# A nanobody against a Pseudoalteromonas HTH Mu-type domain

The target was an HTH Mu-type domain-containing protein from Pseudoalteromonas.

Target sequence: MTQKARLQEIITGPEYWTLEEICNASETIFHKKDTPAAMSARWREIVDGPNLTKLKRVRKGTKNLWEYRIQAEPANDD

Starting nanobody, numbered sequentially rather than by an antibody scheme: EVQLLESGGGEVQPGGSLRLSCAASGFPLRTYYSSWYRQAPGKQREWVSTITHGAVTAYAESVKGRFTISRDNAKNTLYLQMSSLRAEDTAVYYCATIRYYMRGGSLEVDIYWGQGTLVTVKP

In silico complex, binder last:
Amino acid sequence: MTQKARLQEIITGPEYWTLEEICNASETIFHKKDTPAAMSARWREIVDGPNLTKLKRVRKGTKNLWEYRIQAEPANDD
Amino acid sequence: EVQLLESGGGEVQPGGSLRLSCAASGFPLRTYYSSWYRQAPGKQREWVSTITHGAVTAYAESVKGRFTISRDNAKNTLYLQMSSLRAEDTAVYYCATIRYYMRGGSLEVDIYWGQGTLVTVKP
Repeated sequence: MTQKARLQEIITGPEYWTLEEICNASETIFHKKDTPAAMSARWREIVDGPNLTKLKRVRKGTKNLWEYRIQAEPANDD
Repeated sequence: EVQLLESGGGEVQPGGSLRLSCAASGFPLRTYYSSWYRQAPGKQREWVSTITHGAVTAYAESVKGRFTISRDNAKNTLYLQMSSLRAEDTAVYYCATIRYYMRGGSLEVDIYWGQGTLVTVKP
């Protein structure tokens, strides 16, 4: 599973994630160490499309702490 | 109340197969990350496999190609199909579910554990 795929799996859904939170989740869920810089680079590689919307904002109550989310079509049919 | 109950452990010869089950109650598995872990006597608990809410799977290198994680959403049950079993696979196997939620301005994690099922691979 690629670093980009881990990022996409973590941030697809209703919640916004900081880069540090993404890295902590990657270690918890996938047992892979990632860095904020590398995940930021992978974020920039994800392309918006009709079934995938990239969202980012400054976290409420913070100065410059960015948080990230992907809104995708509900394609979870397992 | 969240509950996880593992079953399917037992004794098996090397090269054999077992299927572990983890029945979940109190929440739908499809909305969580779900994992198998194992702990051999005298060792730390180690990660085996994860299935995401989107059914994407990941495996520890030591089990890749031999173990398969799956989920049955209708039965709310997580599975681990183990094949080509070896003596080093002897352990108590635990299922776990992983939930994230916003609390106090950051995402926090809860991990829920089952009680475990023993797998013994004879020498």

All structures and outcomes described here were computed predictions, and no affinity was measured.

## CDR2 and CDR3 around target D78, F30 and W17

The first step, A55→G, changed a CDR2 alanine that only grazed target D78. The main point about this mutation was that it left the predicted interaction essentially alone. Glycine made no steady target contact, which suggested that the alanine's methyl group had contributed little. The starting design remained the parent, meaning the best design so far, on which the next variant was built.

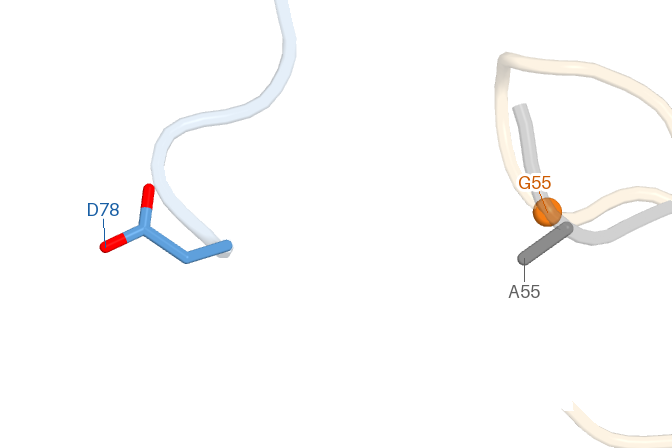
A55→G near target D78, with the old side chain in gray, the new one in orange and target residues in blue. These views use one predicted model apiece and draw its polar contacts as dashes; the text goes by what most predictions agree on, which may be fewer bonds.

The second step combined A58→I in CDR2 with S106→K in CDR3. A58 rested against target F30, while S106 brushed target E21 and R59. The modelled interface was less stable, and the pair was dropped. Both new residues kept the old contacts, but binder W47 lost its packing on target F30, and binder V56 lost its packing on target E9. The larger isoleucine may have displaced its neighbours, although this step could not separate the two mutations.

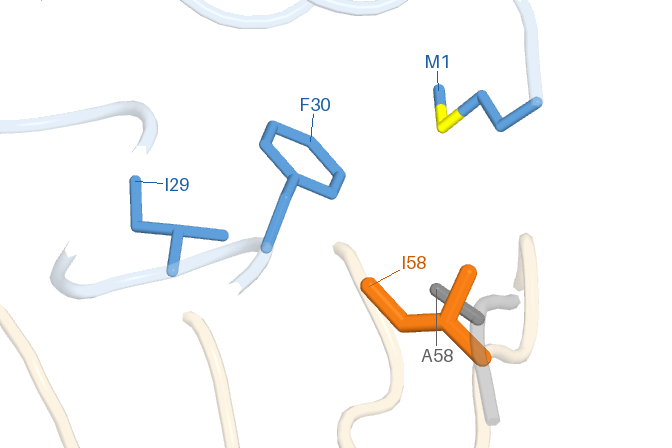
A58→I with target M1, I29 and F30.

Y100→L replaced a CDR3 tyrosine that lay across target W17, A25 and I29. The predicted change in binding was a decrease, so tyrosine stayed. Leucine reached only W17, and two nearby contacts also went: binder I98 with target T28, and binder L107 with target E15. Poorer coverage of this largely nonpolar patch was a likely cause.

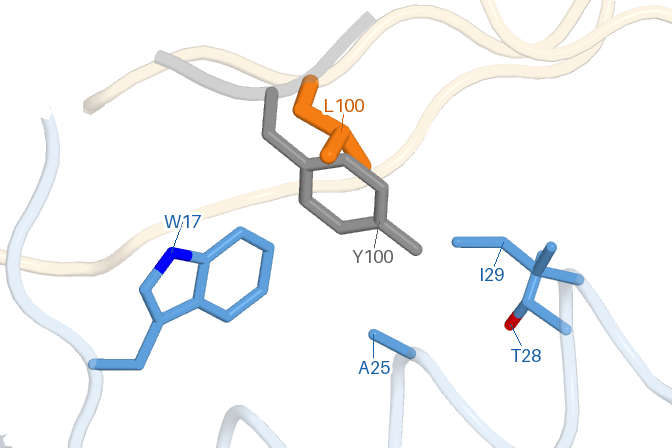
Y100→L with target W17, A25, T28 and I29.

## CDR2 beside target E9 and the adjoining loop

T52→I altered a threonine that hydrogen-bonded to target E9 and packed against both E9 and F30. Given this mutation, the variant was expected to fall far short of the parent in binding, and it was set aside. Isoleucine preserved the packing but had no hydroxyl to offer. It probably left the glutamate facing a larger, greasy group with no hydrogen-bond donor.

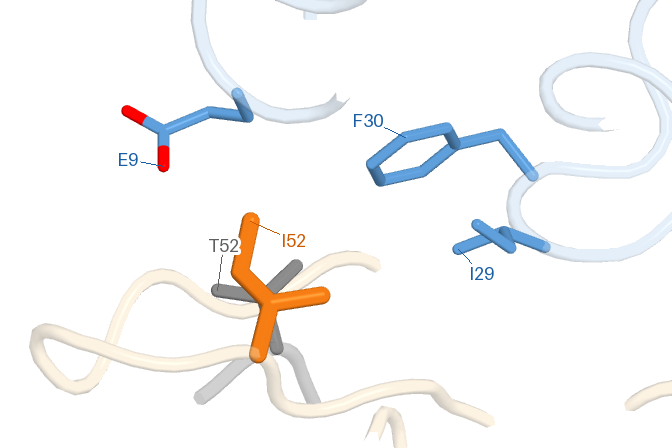
T52→I with target E9, I29 and F30.

T52→L put leucine in place of the same threonine, against target E9 and F30. The model expected greatly diminished binding, and the parent was kept. The complex could not be placed reliably, so no new contacts could be read. Added bulk and the missing hydroxyl were again plausible causes.

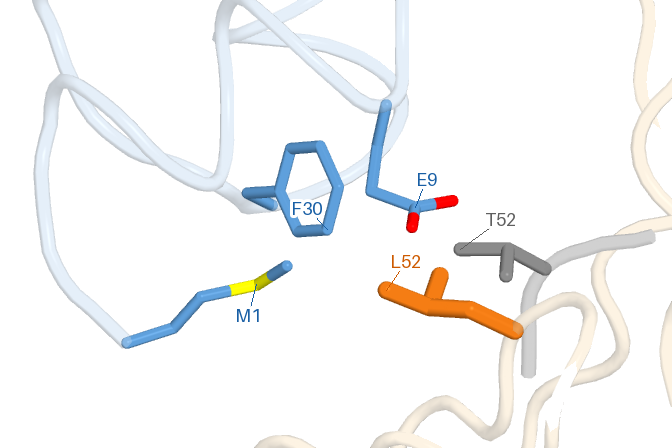
T52→L with target M1, E9 and F30.

One position along, H53→R changed a histidine that lightly touched target E9, T12 and D78. This mutation strengthened the predicted interaction, and the variant became the parent. Arginine formed a hydrogen bond to the backbone of target T12 and a salt bridge with target E15. Its long, positively charged side chain apparently reached partners that histidine could not engage, outweighing the loss of packing between binder W47 and target F30.

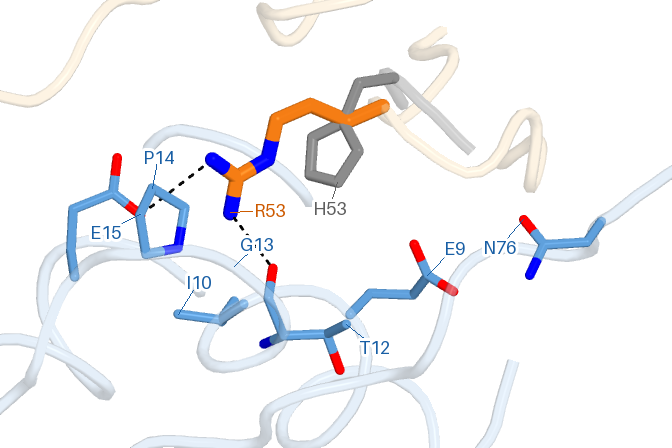
H53→R with target E9, I10 and the loop from T12 to E15.

## The binder's loops along the target helices

S106→K was next made alone, at the serine that skimmed target E21 and R59. The modelled interface was about as stable as before, and the mutation was not retained. Lysine made the same marginal contacts as serine. This pointed to A58→I as the likelier liability in the earlier pair, though the parent had changed in between.

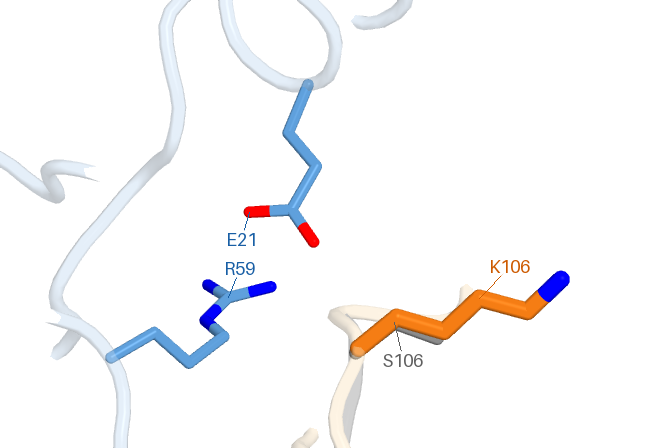
S106→K with target E21 and R59.

Y33→S removed a CDR1 ring that leaned on target I29, in a residue that also hydrogen-bonded to the backbone of target E9 and I10. The computed effect on binding was a decrease, and the parent stood. Serine still touched I29 but made neither bond. Binder V109 gained contacts with target W17, A25 and T28, while binder A58 lost target F30 and binder Y100 lost target A25. Removing so much volume may have let the nanobody settle into a poorer fit.

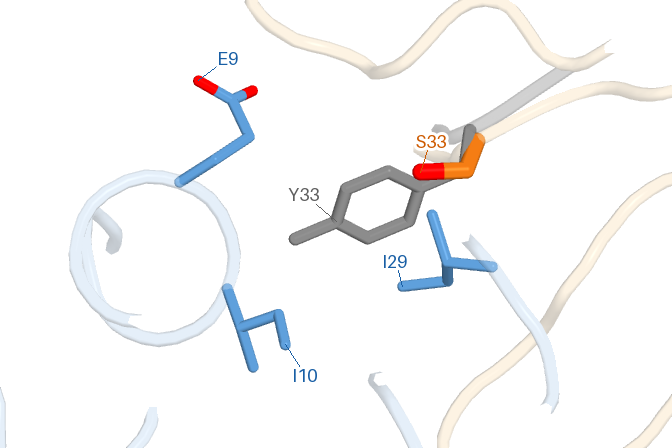
Y33→S with target E9, I10 and I29.

L107→Y changed a CDR3 leucine that nestled against target E15, W17 and E21 and hydrogen-bonded to E21 through its own backbone. The variant was expected to bind far less well than the parent and was discarded. Tyrosine touched the same three residues, but the backbone bond disappeared. So did the salt bridge from binder R53 to target E15 and the packing of binder I98 on target T28. The ring was probably too large to fit without shifting the loop.

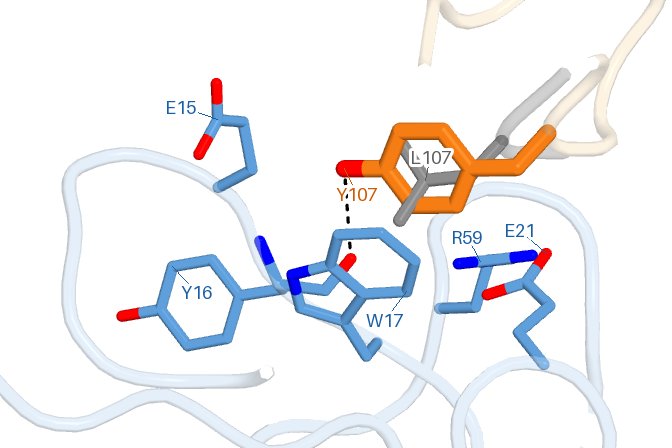
L107→Y with target E15, Y16, W17, E21 and R59.

T52→H returned to the CDR2 threonine that bonded to target E9 and lay against target F30. Given histidine there, the model expected much weaker binding, and threonine stayed. No dependable binding arrangement emerged. Histidine can form hydrogen bonds, so the result suggested that polarity alone was insufficient and that space was tight.

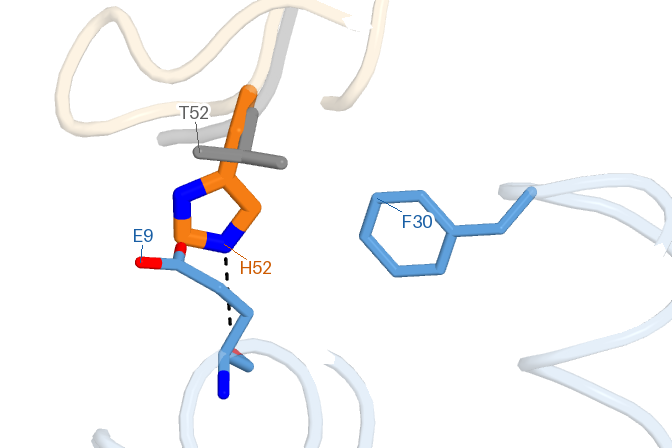
T52→H with target E9 and F30.

## CDR1 and CDR3 in and around the target I29 patch

The next step paired Y32→V in CDR1 with Y101→V in CDR3. Neither tyrosine had a persistent contact with the target. Together the mutations strengthened the predicted interaction, and both were carried forward. The valines made no steady target contacts either, so the contacts did not explain the gain, and neither mutation could be credited alone.

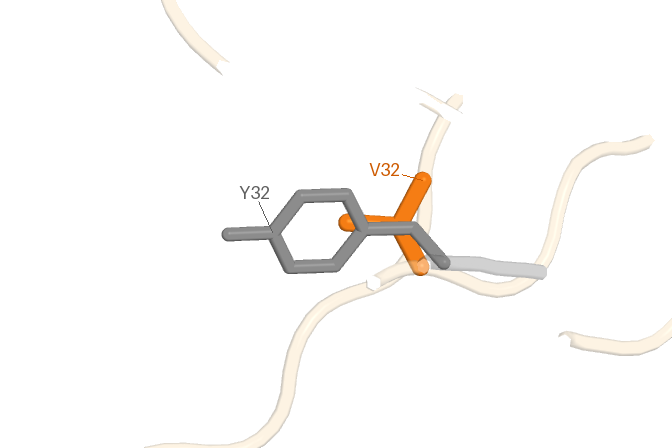
Y32→V, with no target residue near enough to be drawn.

Y33→H exchanged the tyrosine that touched target I29 and bonded to the backbone of target E9 and I10. The interface was predicted to be about as stable as before, leaving the parent unchanged. Histidine kept the I29 contact and lost both bonds, while the backbone of binder G54 gained a hydrogen bond to target E9. Retaining a ring, perhaps helped by that new bond, seemed to preserve what serine could not.

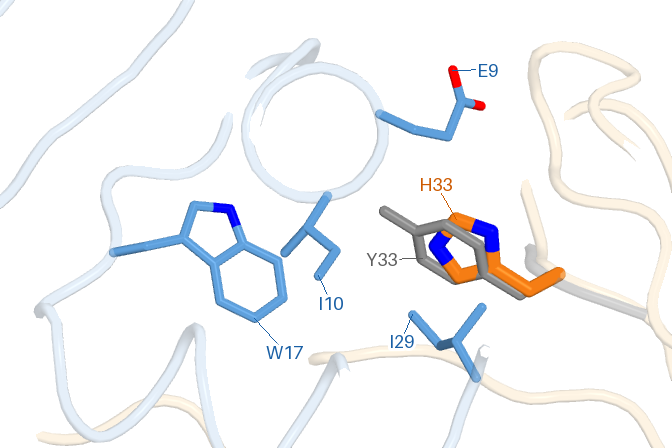
Y33→H with target E9, I10, W17 and I29.

Y100→V shortened the side chain spanning target W17, A25 and I29. The predicted change in binding was negligible, and the mutation was not adopted. Valine packed against target E15 and W17. Binder V109 picked up target A25 and T28, and binder A58 reached target M1, while binder Y33 lost its bond to target I10 and binder I98 lost target T28. The new packing may have supplied compensation that the leucine variant lacked, although the two had different parents.

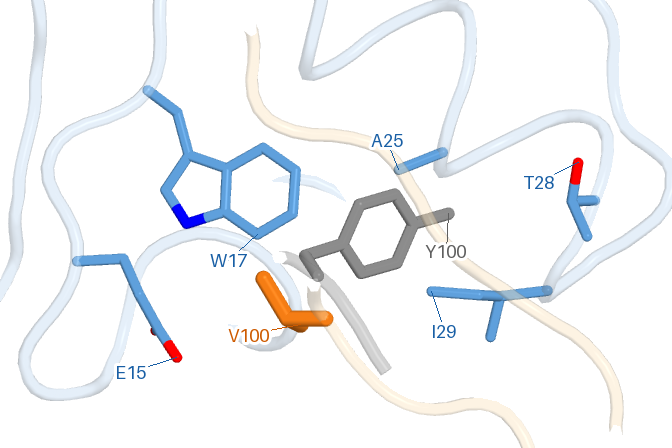
Y100→V with target E15, W17, A25, T28 and I29.

Y33→F removed only the hydroxyl from the tyrosine that met target I29 and the backbone of target E9 and I10. Given this mutation, the variant was expected to surpass the parent in binding, and it took the parent's place. Phenylalanine made neither hydrogen bond but packed against all three residues. Taken with serine and histidine, this suggested that the site valued a well-seated nonpolar ring above polar bonds, which may not have repaid the cost of stripping water from the hydroxyl.

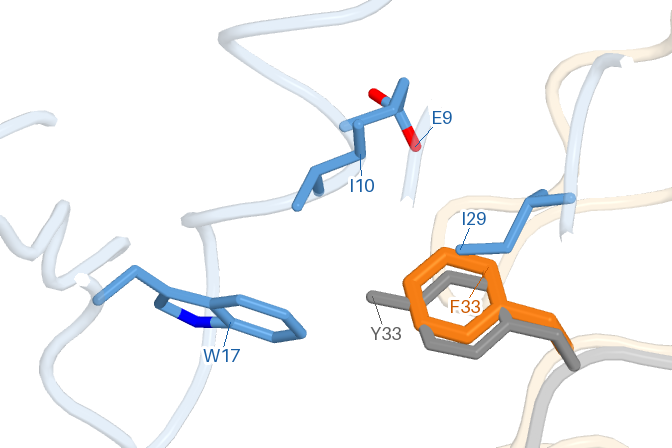
Y33→F with target E9, I10, W17 and I29.

## Contacts with target R59, E9 and T28

S106→N revisited the serine at the fringe of target E21 and R59. The model expected essentially unaltered binding, so serine was kept. Asparagine did form a hydrogen bond to R59, but at a peripheral site such a bond probably did little more than replace one with water.

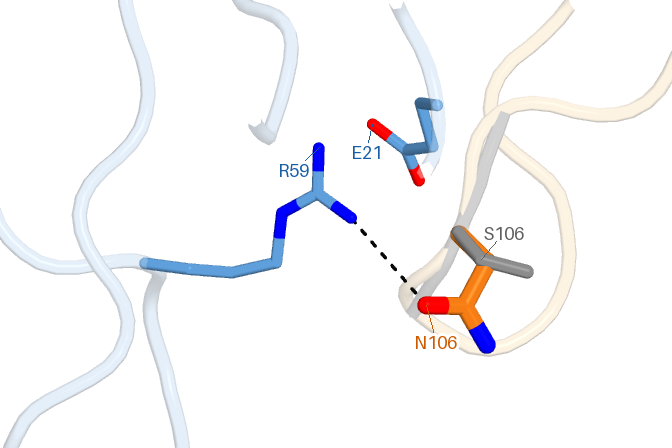
S106→N with target E21 and R59.

T52→S trimmed a methyl group from the threonine that bonded to target E9 and packed against E9 and F30. The mutation left the predicted interaction much as it was and was not carried forward. Serine kept both the bond and the packing with E9 but lost F30, which binder T50 now touched. Of the replacements tried here, only this small hydroxyl-bearing one was tolerated, consistent with a need for both compactness and the hydrogen bond.

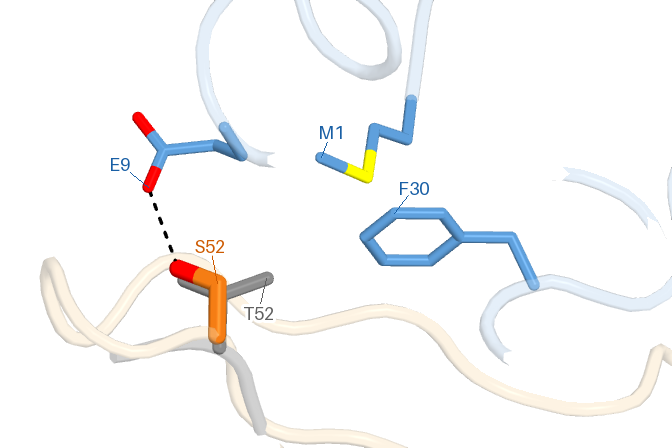
T52→S with target M1, E9 and F30.

I98→M changed a CDR3 isoleucine lying against target T28 and I29. The computed interface was about as stable as the parent's, and isoleucine remained. Methionine touched the same two residues, and binder T50 gained contact with target F30. Either nonpolar side chain appeared able to cover this surface.

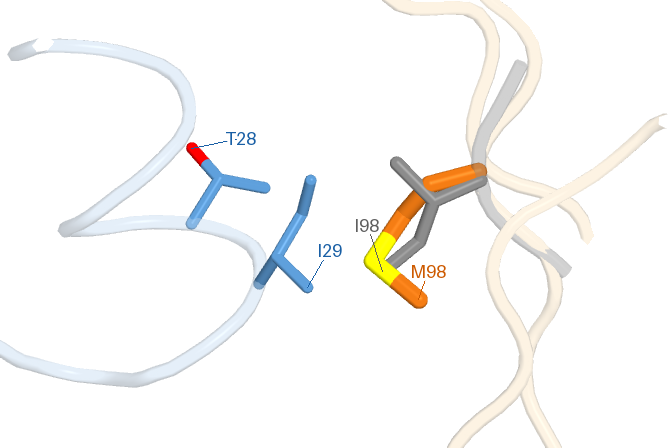
I98→M with target T28 and I29.

## The interface as a whole

The best design overall carried Y32→V, Y33→F, H53→R and Y101→V. It was predicted to bind far better than the starting nanobody, and its interface was modelled with confidence.

Final sequence: EVQLLESGGGEVQPGGSLRLSCAASGFPLRTVFSSWYRQAPGKQREWVSTITRGAVTAYAESVKGRFTISRDNAKNTLYLQMSSLRAEDTAVYYCATIRYVMRGGSLEVDIYWGQGTLVTVKP

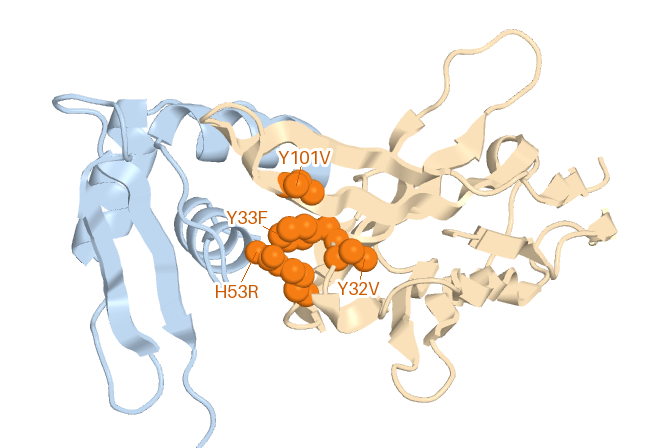
The whole final complex, with the target in pale blue, the binder in pale orange and the side chains that differ from the start as orange spheres.

The predictions favored a binder that covered the target's nonpolar surface with well-fitted side chains. That meant a ring at binder position 33, preferably phenylalanine, against target E9, I10 and I29, and leucine at 107 against target E15, W17 and E21. Binder position 98 accepted isoleucine or methionine. At 100, tyrosine spanned target W17, A25 and I29, and valine did about as well with different packing. Valines at binder 32 and 101 were favored as a pair, for reasons the contacts did not reveal.

Among polar contacts, the predictions favored threonine or serine at binder 52 to bond with target E9, and arginine at 53 to reach target E15 and the nearby backbone. Binder Y37, T50 and G105 also hydrogen-bonded to target H31, I29 and R59 respectively, but were never varied.

The changes to avoid in the binder were larger residues at 52 and tyrosine at 107 above all, followed by serine at 33, leucine at 100 and probably isoleucine at 58. Single mutations at the lightly touching positions 55 and 106 made little predicted difference, even when one added a hydrogen bond.